# Varying an antibody against sporulation initiation phosphotransferase F

The target was the bacterial protein sporulation initiation phosphotransferase F: MARILLVDDEPSVRLFYSAVLADEGYDVVEAPSGAEALRLLDAEPPDLIVLDIRLRSQSGLELLQHIASHPARVPVIILTAYASFQDDYTTWLAESYVLKSSDPTEFLAEVHRVLDRRMGRSANLPLRPRNTVSDALFPPSS

The starting antibody Fv, numbered sequentially along each chain, was: VH: QVQLVQSGAEVKKPGASVKVSCKAFGYISPYTAIHWVRQAPGQGLEWVGWIVFGYRTARYAQKFQGRVTMTRDTSISTAYMELSRLRSDDTAVYYCARMEPFEGGKLDSWGQGTMVTVSS VL: DIQMTQSPSSVSASVGDRVTIACQASQYVDDYLNWYQQRPGKAPQLLIYKADELASGVPSRFSGSGSGTDFTLTINSLQPEDFATYYCQQSGSDPYTFGGGTKLEIK

Computed backbone of the complex, before any changes:
């Protein structure tokens, strides 16, 4: 089960997207601030970070730079109300830039796509050819 | 404008269960959350939990974990709260309330309340 | 859970008075603080959200202020219909806890 860190300073938005992700079977951890997000990243790295780049306590762009330089190399999807940041070079550190919408279809498609690429897990069939060295990197689906 | 209409008063014995309904009249989006809040006689308001109307995921106050289930039937625009293993201190008016998720967590429409009395 | 402490628990005032009601959160909730009015025998009604935003149809004699942990509801020029109990509620973290209420009695 993939573990997703959801970073947004608005509680009702976190509530909505947590419900959307949990309904898809993901394990969701919430952070209301960049400081809490970094603490959680250090303590137990998630499989994906979903990040609003407008945070009251810290610029989400600065947070994205910190996450991108973190040893865990956790992929980031930007999920935000603001289209104006798409031209900022820093947002190119993220896997995707998705606008908030009451219809979560595009968001969920991007979450699934990014997690499939990162995990290579059997929920979508083990497509990676067996390397002669490591079967352990590609365990059978349970 | 959304109007929330709840099912009628219930009298139950300790150990029983109760299921309260909350029907929405007017538009209710799948992204709307329905919250449940209770009020014991002469007491303040106590948050029980919520469900996002278009989704199965519900979240409950820790006090009610394992005894409450929140569901909905989107075809009839109705949310439900079921509370099991009732105790006398579950005697309260149970309210449903609507929250639009992108507007700061405000409960902007309330049902009329459902009195649940638990007595032996 | 975030504890919400309201004061006073009750207040008695005359028509035309200015009344203030305080609400304190045990943890930081930013501006995610709502106020509700409950008249006897009725469901609560939203007055103020996000600490200082007036809900639709609420008279301008009501105002809210504060952020972080300390919040205030003010009623200017108290009217007879303002006889009710007032609740604060934080919406910054689950569970969305309420204050204990303030009963406003009009002489």
């Amino acid at each position: 089960m993939a573990r997703i860190l959801l970073v947004d300073d608005e509680p009702s938005v976190r509530l909505f997207y947590s419900a959307v992700l949990a309904d898809e079977g993901y394990d969701v951890v919430e952070a209301p601030s960049g400081a809490e997000a970094l603490r959680l990243l250090d303590a137990e790295p998630p499989d994906l970070i979903v990040l609003d780049i407008r945070l009251r306590s810290q610029s989400g762009l600065e947070l994205l730079q910190h996450i991108a330089s973190h040893p865990a190399r956790v992929p980031v999807i930007i999920l935000t109300a603001y289209a104006s940041f798409q031209d900022d070079y820093t947002t190119w550190l993220a896997e995707s830039y998705v606008l908030k919408s009451s219809d979560p279809t595009e968001f969920l498609a991007e979450v699934h796509r990014v997690l499939d690429r990162r995990m290579g897990r059997s929920a979508n069939l083990p497509l990676r050819p067996r390397n002669t060295v490591s079967d352990a990197l590609f365990p059978p689906s349970s | 404008q959304v109007q929330l209409v709840q099912s009628g008063a219930e009298v139950k014995k300790p150990g029983a269960s109760v299921k309260v309904s909350c029907k929405a009249f007017g538009y209710i989006s799948p992204y709307t959350a329905i919250h449940w809040v209770r009020q014991a006689p002469g007491q303040g308001l106590e948050w029980v939990g919520w469900i996002v109307f278009g989704y199965r995921t519900a979240r409950y106050a820790q006090k009610f974990q394992g005894r409450v289930t929140m569901t909905r039937d989107t075809s009839i625009s109705t949310a439900y709260m079921e509370l099991s293993r009732l105790r006398s201190d579950d005697t309260a008016v149970y309210y449903c309330a609507r929250m639009e998720p992108f507007e700061g967590g405000k409960l902007d429409s309330w049902g009329q309340g459902t009195m649940v009395t638990v007595s032996s | 859970d975030i504890q919400m402490t309201q004061s006073p628990s009750s207040v008695s005032a005359s028509v035309g008075d200015r009344v203030t009601i305080a609400c304190q959160a045990s943890q930081y909730v930013d501006d995610y603080l709502n106020w509700y009015q409950q008249r006897p025998g009725k469901a609560p009604q939203l007055l103020i959200y996000k600490a200082d935003e007036l809900a639709s149809g609420v008279p301008s004699r009501f105002s809210g202020s504060g952020s972080g942990t300390d919040f205030t509801l003010t009623i200017n020029s108290l009217q007879p219909e303002d006889f009710a109990t007032y609740y604060c509620q934080q919406s910054g973290s689950d569970p969305y806890t309420f204050g204990g209420g303030t009963k406003l009695e009009i002489k």

All structures and effects on binding described here were computed rather than measured.

## Candidate 1: heavy-chain R56D

When heavy-chain R56D was modeled, the complex with the target was destabilized. In the starting design, heavy-chain Arg56, in CDR-H2, made a backbone hydrogen bond to the target's Asp23. The variant could not be placed reliably on the target, so its contacts were unknown. Swapping a positive side chain for a negative one beside Asp23 may have introduced repulsion. The mutation was dropped.

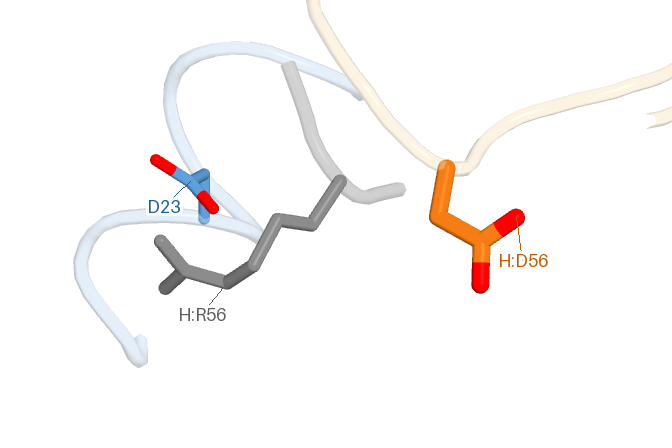
Heavy-chain R56D is shown with the old side chain in gray, the new one in orange and the target's Asp23 in blue. Each close-up shows one of several predicted models, with close polar atoms joined by dashes; only those that persist from model to model count as bonds in the text.

## Candidate 2: heavy-chain P101W

For the heavy-chain P101W variant, predicted affinity declined from that of the starting design. Heavy-chain Pro101, in CDR-H3, had rested against the target's Phe16 while its backbone hydrogen-bonded to the target's Ser12. Tryptophan gave no dependable binding pose. Its large indole ring probably needed more room than this close approach to a helix allowed, and it was not kept.

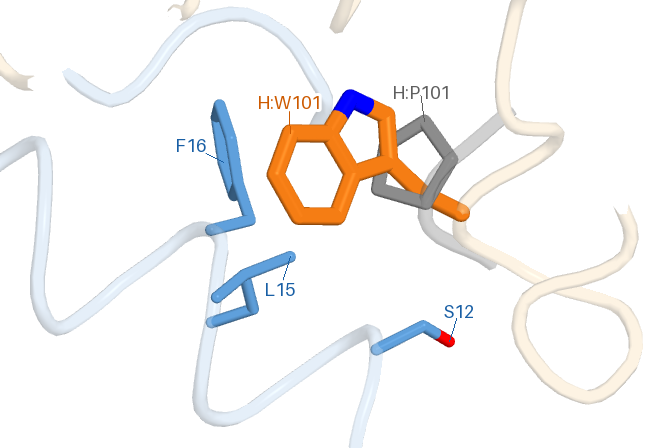
Heavy-chain P101W is laid onto the earlier design's pose, beside the target's Ser12, Leu15 and Phe16.

## Candidate 3: heavy-chain Y31S+Y55N

With heavy-chain Y31S+Y55N, predicted binding went down. Heavy-chain Tyr31, in CDR-H1, had covered the target's Phe16, Ser102, Asp103 and Pro104, while heavy-chain Tyr55, in CDR-H2, lay against the target's Val20 and Asp23.

Trading both rings for small polar groups plausibly removed useful packing surface. However, the variant's placement was uncertain, and neither mutation could be blamed individually. The starting design remained the best design so far.

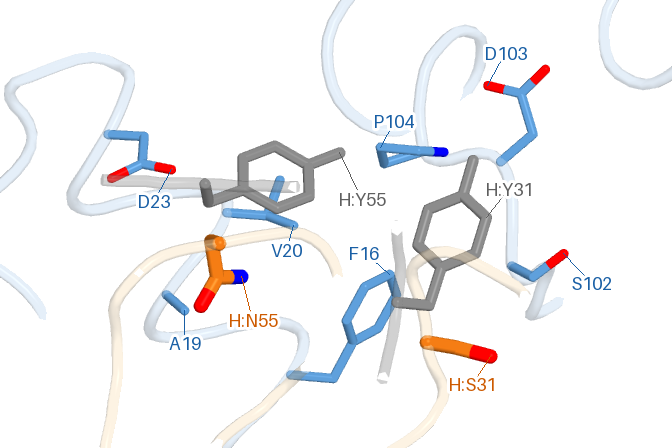
Heavy-chain Y31S+Y55N is shown with target residues including Phe16, Val20, Asp23 and Pro104.

## Candidate 4: light-chain D94Y

The binder carrying light-chain D94Y was predicted to hold the target far more loosely than the starting design did. Light-chain Asp94, in CDR-L3, had no consistent contact with the target, and the tyrosine variant had no trustworthy pose, so the contacts did not explain the drop. Aspartate stayed, a reminder that a residue without an obvious partner is not necessarily free to change.

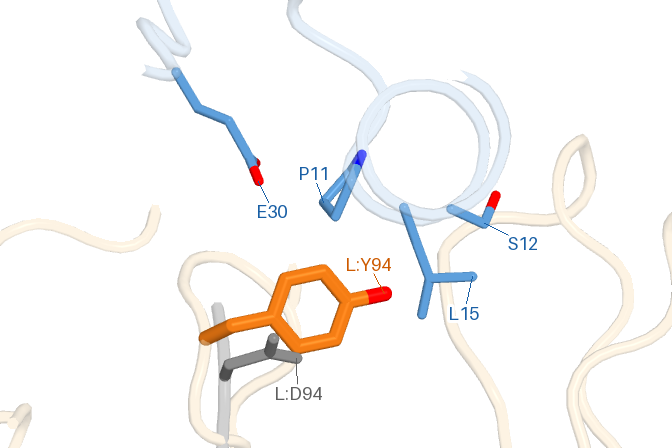
Light-chain D94Y is shown with the target's Pro11, Ser12, Leu15 and Glu30.

## Candidate 5: heavy-chain P101A

Engineering heavy-chain P101A into the binder made it a tighter predicted partner for the target. Like proline, alanine hydrogen-bonded through its backbone to the target's Ser12 and sat against Phe16. Elsewhere, heavy-chain Thr57 gained contact with the target's Ala22, and heavy-chain Gly104 lost its backbone hydrogen bond to the target's Glu10.

Taken with the tryptophan result, this suggested a position suited to a small residue, with alanine perhaps also freeing the loop from the constraint of proline's ring. This candidate became the best design so far.

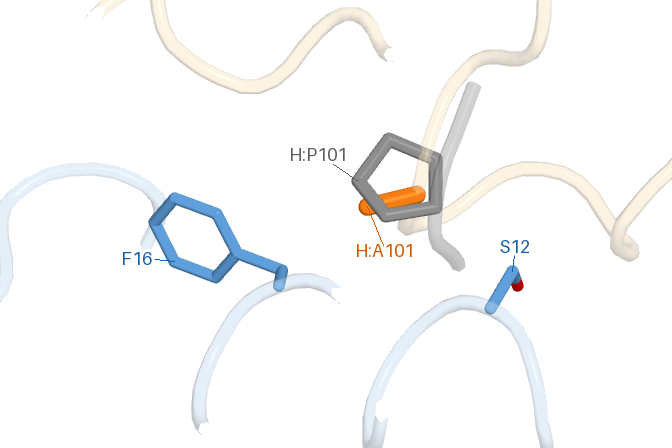
Heavy-chain P101A is shown near the target's Ser12 and Phe16, with the old binder laid onto the new pose.

## Candidate 6: heavy-chain V52K+R56G

Heavy-chain V52K+R56G brought a large decline in computed affinity from the best design so far. In CDR-H2, Val52 had nestled against the target's Phe16 and Ala19, and heavy-chain Arg56 had made its backbone hydrogen bond to the target's Asp23.

No convincing pose emerged for the variant. Lysine may have pushed a charge into a hydrophobic patch, and glycine may have made the loop too flexible, but their effects could not be separated. Both were discarded.

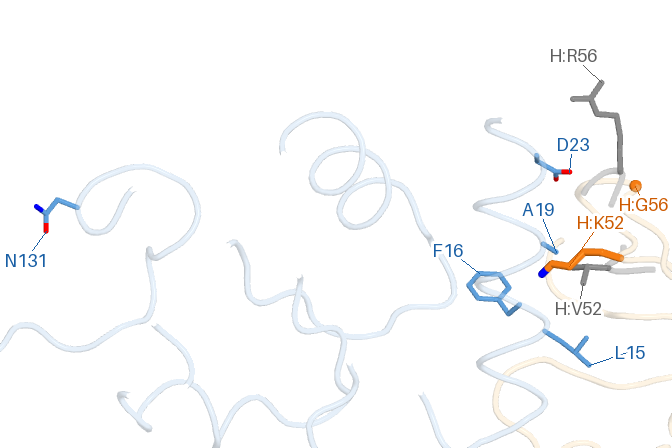
Heavy-chain V52K+R56G is shown with target residues including Leu15, Phe16, Ala19 and Asp23.

## Candidate 7: heavy-chain A33I

When heavy-chain A33I was modeled, the complex was stabilized. Alanine at this CDR-H1 position had only grazed the target's Leu15, whereas isoleucine packed against both Leu15 and Phe16. The larger, branched side chain probably filled a gap over the hydrophobic face of the helix.

Nearby, heavy-chain Pro30 met the target's Ser102, and heavy-chain Tyr31 contacted the target's Ser101 and hydrogen-bonded to its backbone. In exchange, heavy-chain Val52, Arg56 and Thr57 lost their respective contacts with the target's Ala19, Asp23 and Ala22. A33I was carried forward alongside P101A.

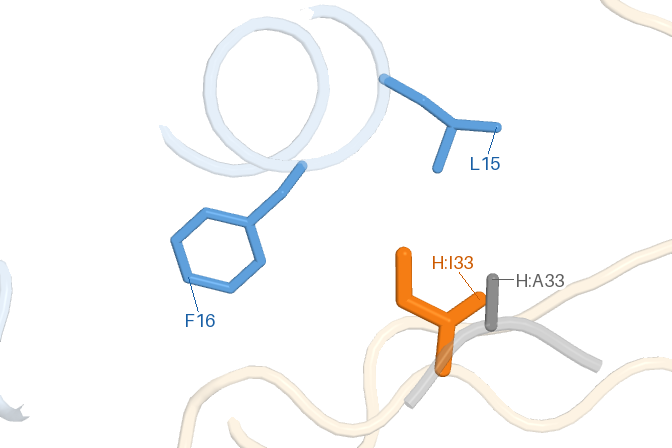
Heavy-chain A33I is shown with the target's Leu15 and Phe16.

## Candidate 8: heavy-chain Y55R

For the heavy-chain Y55R variant, predicted affinity held roughly steady. Tyrosine had lain against the target's Val20, Asp23 and Pro104. Arginine kept the packing with Val20 and Asp23 and added salt bridges to Asp23 and Glu24, as suits a positive side chain near an acidic patch.

However, the Pro104 contact disappeared, as did the recently gained CDR-H1 contacts with the target's Ser101 and Ser102. The gains and losses may have canceled out, and tyrosine was retained.

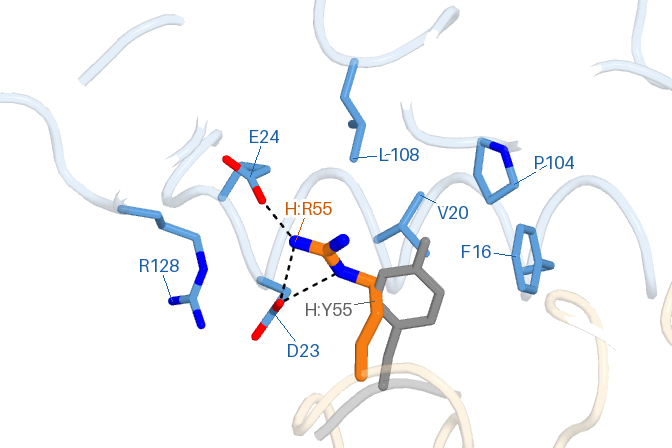
Heavy-chain Y55R is shown with target residues including Val20, Asp23, Glu24 and Pro104.

## Candidate 9: heavy-chain M99F

With heavy-chain M99F, computed binding went down. Methionine at this CDR-H3 position had touched the target's Ser12 and Leu15, but phenylalanine reached only Ser12. CDR-H1 also changed partners: Tyr31 gained the target's Val20, Pro104 and Leu108 but lost Ser101, and heavy-chain Pro30 lost the target's Ser102.

A rigid ring may have fitted less well than flexible methionine and shifted the surrounding interface. Methionine stayed.

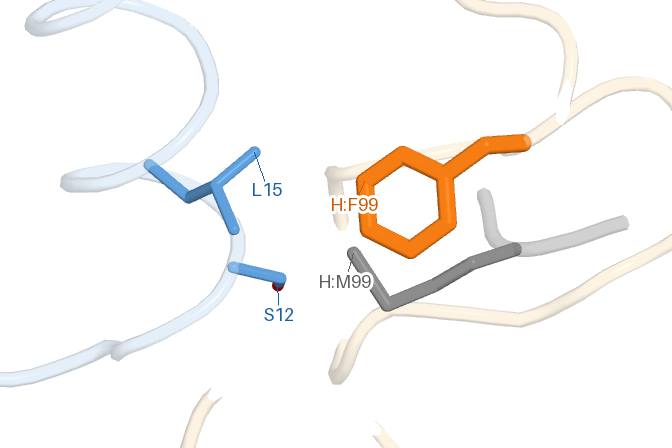
Heavy-chain M99F is shown with the target's Ser12 and Leu15.

## Candidate 10: light-chain S91A

The binder carrying light-chain S91A was predicted to bind much like the best design so far. Serine and alanine at this CDR-L3 position both merely brushed the target's Pro11, so the hydroxyl group apparently contributed little. The mutation was not adopted.

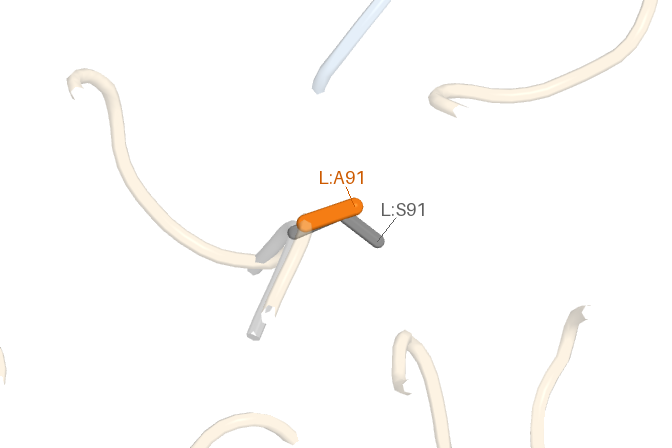
Light-chain S91A is shown with no target residue close enough to be drawn.

## Candidate 11: light-chain D30F+G92I

Introducing light-chain D30F+G92I made the antibody a looser predicted partner. Light-chain Asp30, in CDR-L1, had formed a salt bridge with the target's Arg56, which phenylalanine scarcely reached. In CDR-L3, isoleucine only skimmed the target's Pro11 and Arg14, as glycine had.

Heavy-chain Val52 and Phe102 gained contacts with the target's Ala19 and Phe16, respectively, while CDR-H1 lost contacts with the target's Ser101 and Ser102. The missing salt bridge was a plausible cause of the decline, although neither mutation was tested alone. Neither was kept.

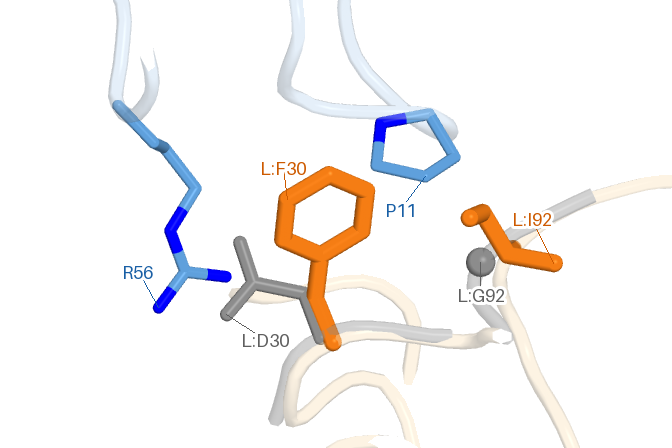
Light-chain D30F+G92I is shown near the target's Pro11 and Arg56, with the old binder laid onto the new pose.

## Candidate 12: heavy-chain Y31S+F102L

Heavy-chain Y31S+F102L brought an improvement in computed affinity over the best design so far. Serine at position 31 still touched the target's Phe16 and Ser102, but gave up tyrosine's packing with Ser101 and its hydrogen bonds to that loop's backbone. In CDR-H3, Phe102 had contacted the target's Val13, Tyr17 and Lys100; leucine kept Val13 and met Ser101 and Ser102 instead.

The target's Ser12 gained packing from heavy-chain Ala101 and a backbone hydrogen bond from heavy-chain Gly105, while light-chain Tyr32 settled against the target's Arg56. Heavy-chain Trp50 lost the target's Ala19, and heavy-chain Met99 and light-chain Tyr96 lost its Leu15.

The smaller side chains may have let CDR-H3 seat more closely around the target's Ser12. Y31S had also appeared in the unfavorable candidate 3, with a different partner and background, so the credit belonged only to the pair. Both mutations were carried forward.

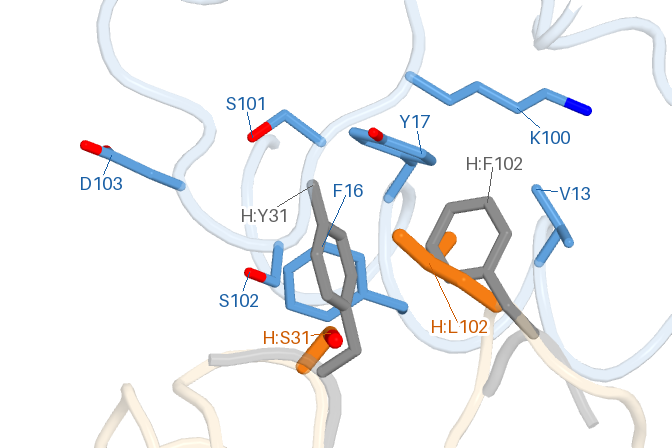
Heavy-chain Y31S+F102L is shown with target residues including Val13, Phe16, Tyr17, Ser101 and Ser102.

## Candidate 13: heavy-chain G105A

When heavy-chain G105A was modeled, the stability of the complex was essentially unaffected. Alanine preserved this CDR-H3 position's hydrogen bond to the target's Ser12, consistent with a bond made by the backbone. Heavy-chain Leu102 lost contact with the target's Val13 at no clear cost. The added methyl group seemed tolerated but offered no advantage, and glycine stayed.

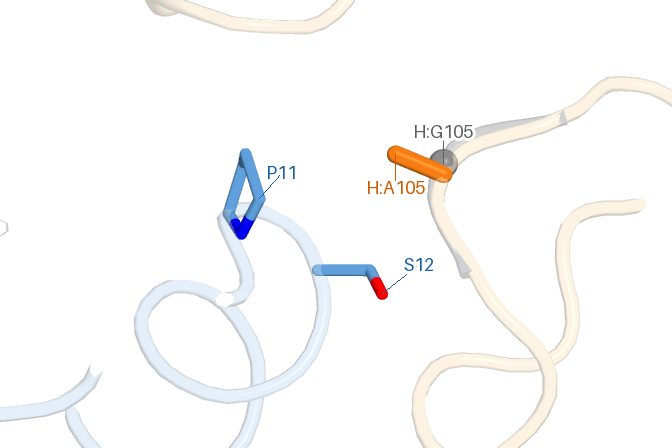
Heavy-chain G105A is shown near the target's Pro11 and Ser12, with the old binder laid onto the new pose.

## Candidate 14: light-chain K50N

For the light-chain K50N variant, predicted affinity stayed about level. Light-chain Lys50, in CDR-L2, had formed a salt bridge with the target's Glu10 but also sat near the target's positively charged Arg56. Asparagine made no lasting contact, and heavy-chain Gly105 lost its hydrogen bond to the target's Ser12. Removing attraction and repulsion together may have left little net change. Lysine was retained.

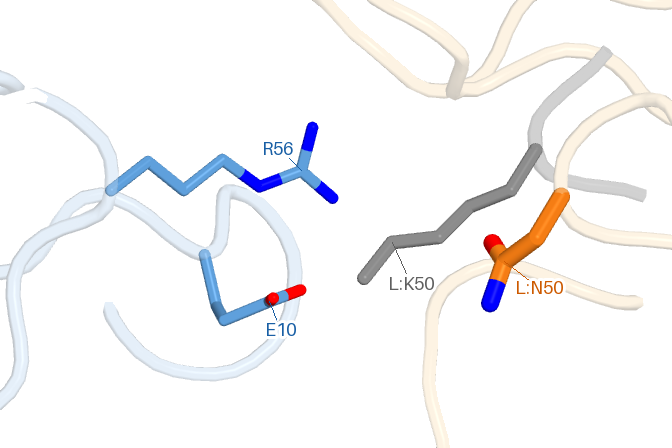
Light-chain K50N is shown with the target's Glu10 and Arg56.

## The best design overall

Candidate 12 ranked highest, with predicted binding far better than that of the starting design. It carried heavy-chain Y31S+A33I+P101A+F102L and an unchanged light chain, and its interface was modeled with confidence.

Its sequence was: VH: QVQLVQSGAEVKKPGASVKVSCKAFGYISPSTIIHWVRQAPGQGLEWVGWIVFGYRTARYAQKFQGRVTMTRDTSISTAYMELSRLRSDDTAVYYCARMEALEGGKLDSWGQGTMVTVSS VL: DIQMTQSPSSVSASVGDRVTIACQASQYVDDYLNWYQQRPGKAPQLLIYKADELASGVPSRFSGSGSGTDFTLTINSLQPEDFATYYCQQSGSDPYTFGGGTKLEIK

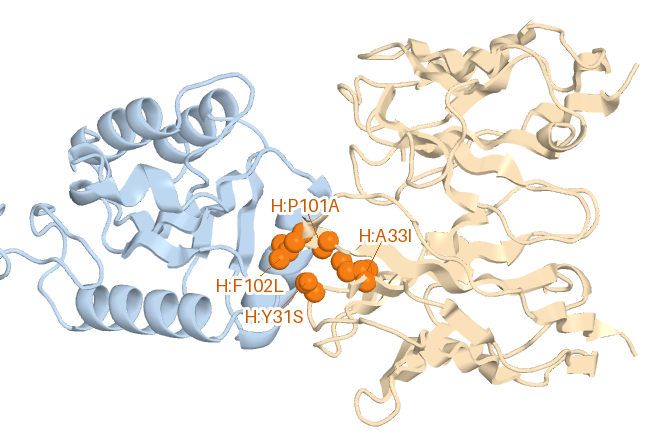
The whole final complex is shown with the target in pale blue, the binder in pale orange and the side chains that differ from the start as orange spheres.

## What this target wants from a binder

The predictions favored well-fitted hydrophobic side chains over the target helix bearing Leu15, Phe16 and Val20. Heavy-chain Ile33 and Trp50 covered Leu15, while heavy-chain Val52 and Tyr55 covered Phe16, with the tyrosine extending to Val20, Asp23 and Pro104. Position 33 preferred isoleucine to alanine, and position 55 accepted either tyrosine or arginine.

Around the target's Ser12, the predictions favored a compact, adaptable CDR-H3: methionine at 99, alanine at 101 and glycine or alanine at 105, with positions 101 and 105 hydrogen-bonding through their backbones. Heavy-chain Ser31 and Leu102 were favored as a pair beside the target's Ser101–Ser102 loop.

The light chain supplied the polar side of the interface. Its acidic Asp30 and Asp31 paired with the target's Arg56, and its Tyr32 offered both packing and hydrogen bonds around the target's Asp9, Glu10, Pro11 and Arg56.

The predictions argued against phenylalanine at heavy-chain 99, tryptophan at heavy-chain 101, aspartate at heavy-chain 56 and especially tyrosine at light-chain 94. Paired mutations also suggested, less conclusively, avoiding a charge at heavy-chain 52, a short polar residue at heavy-chain 55 and the loss of the acid at light-chain 30.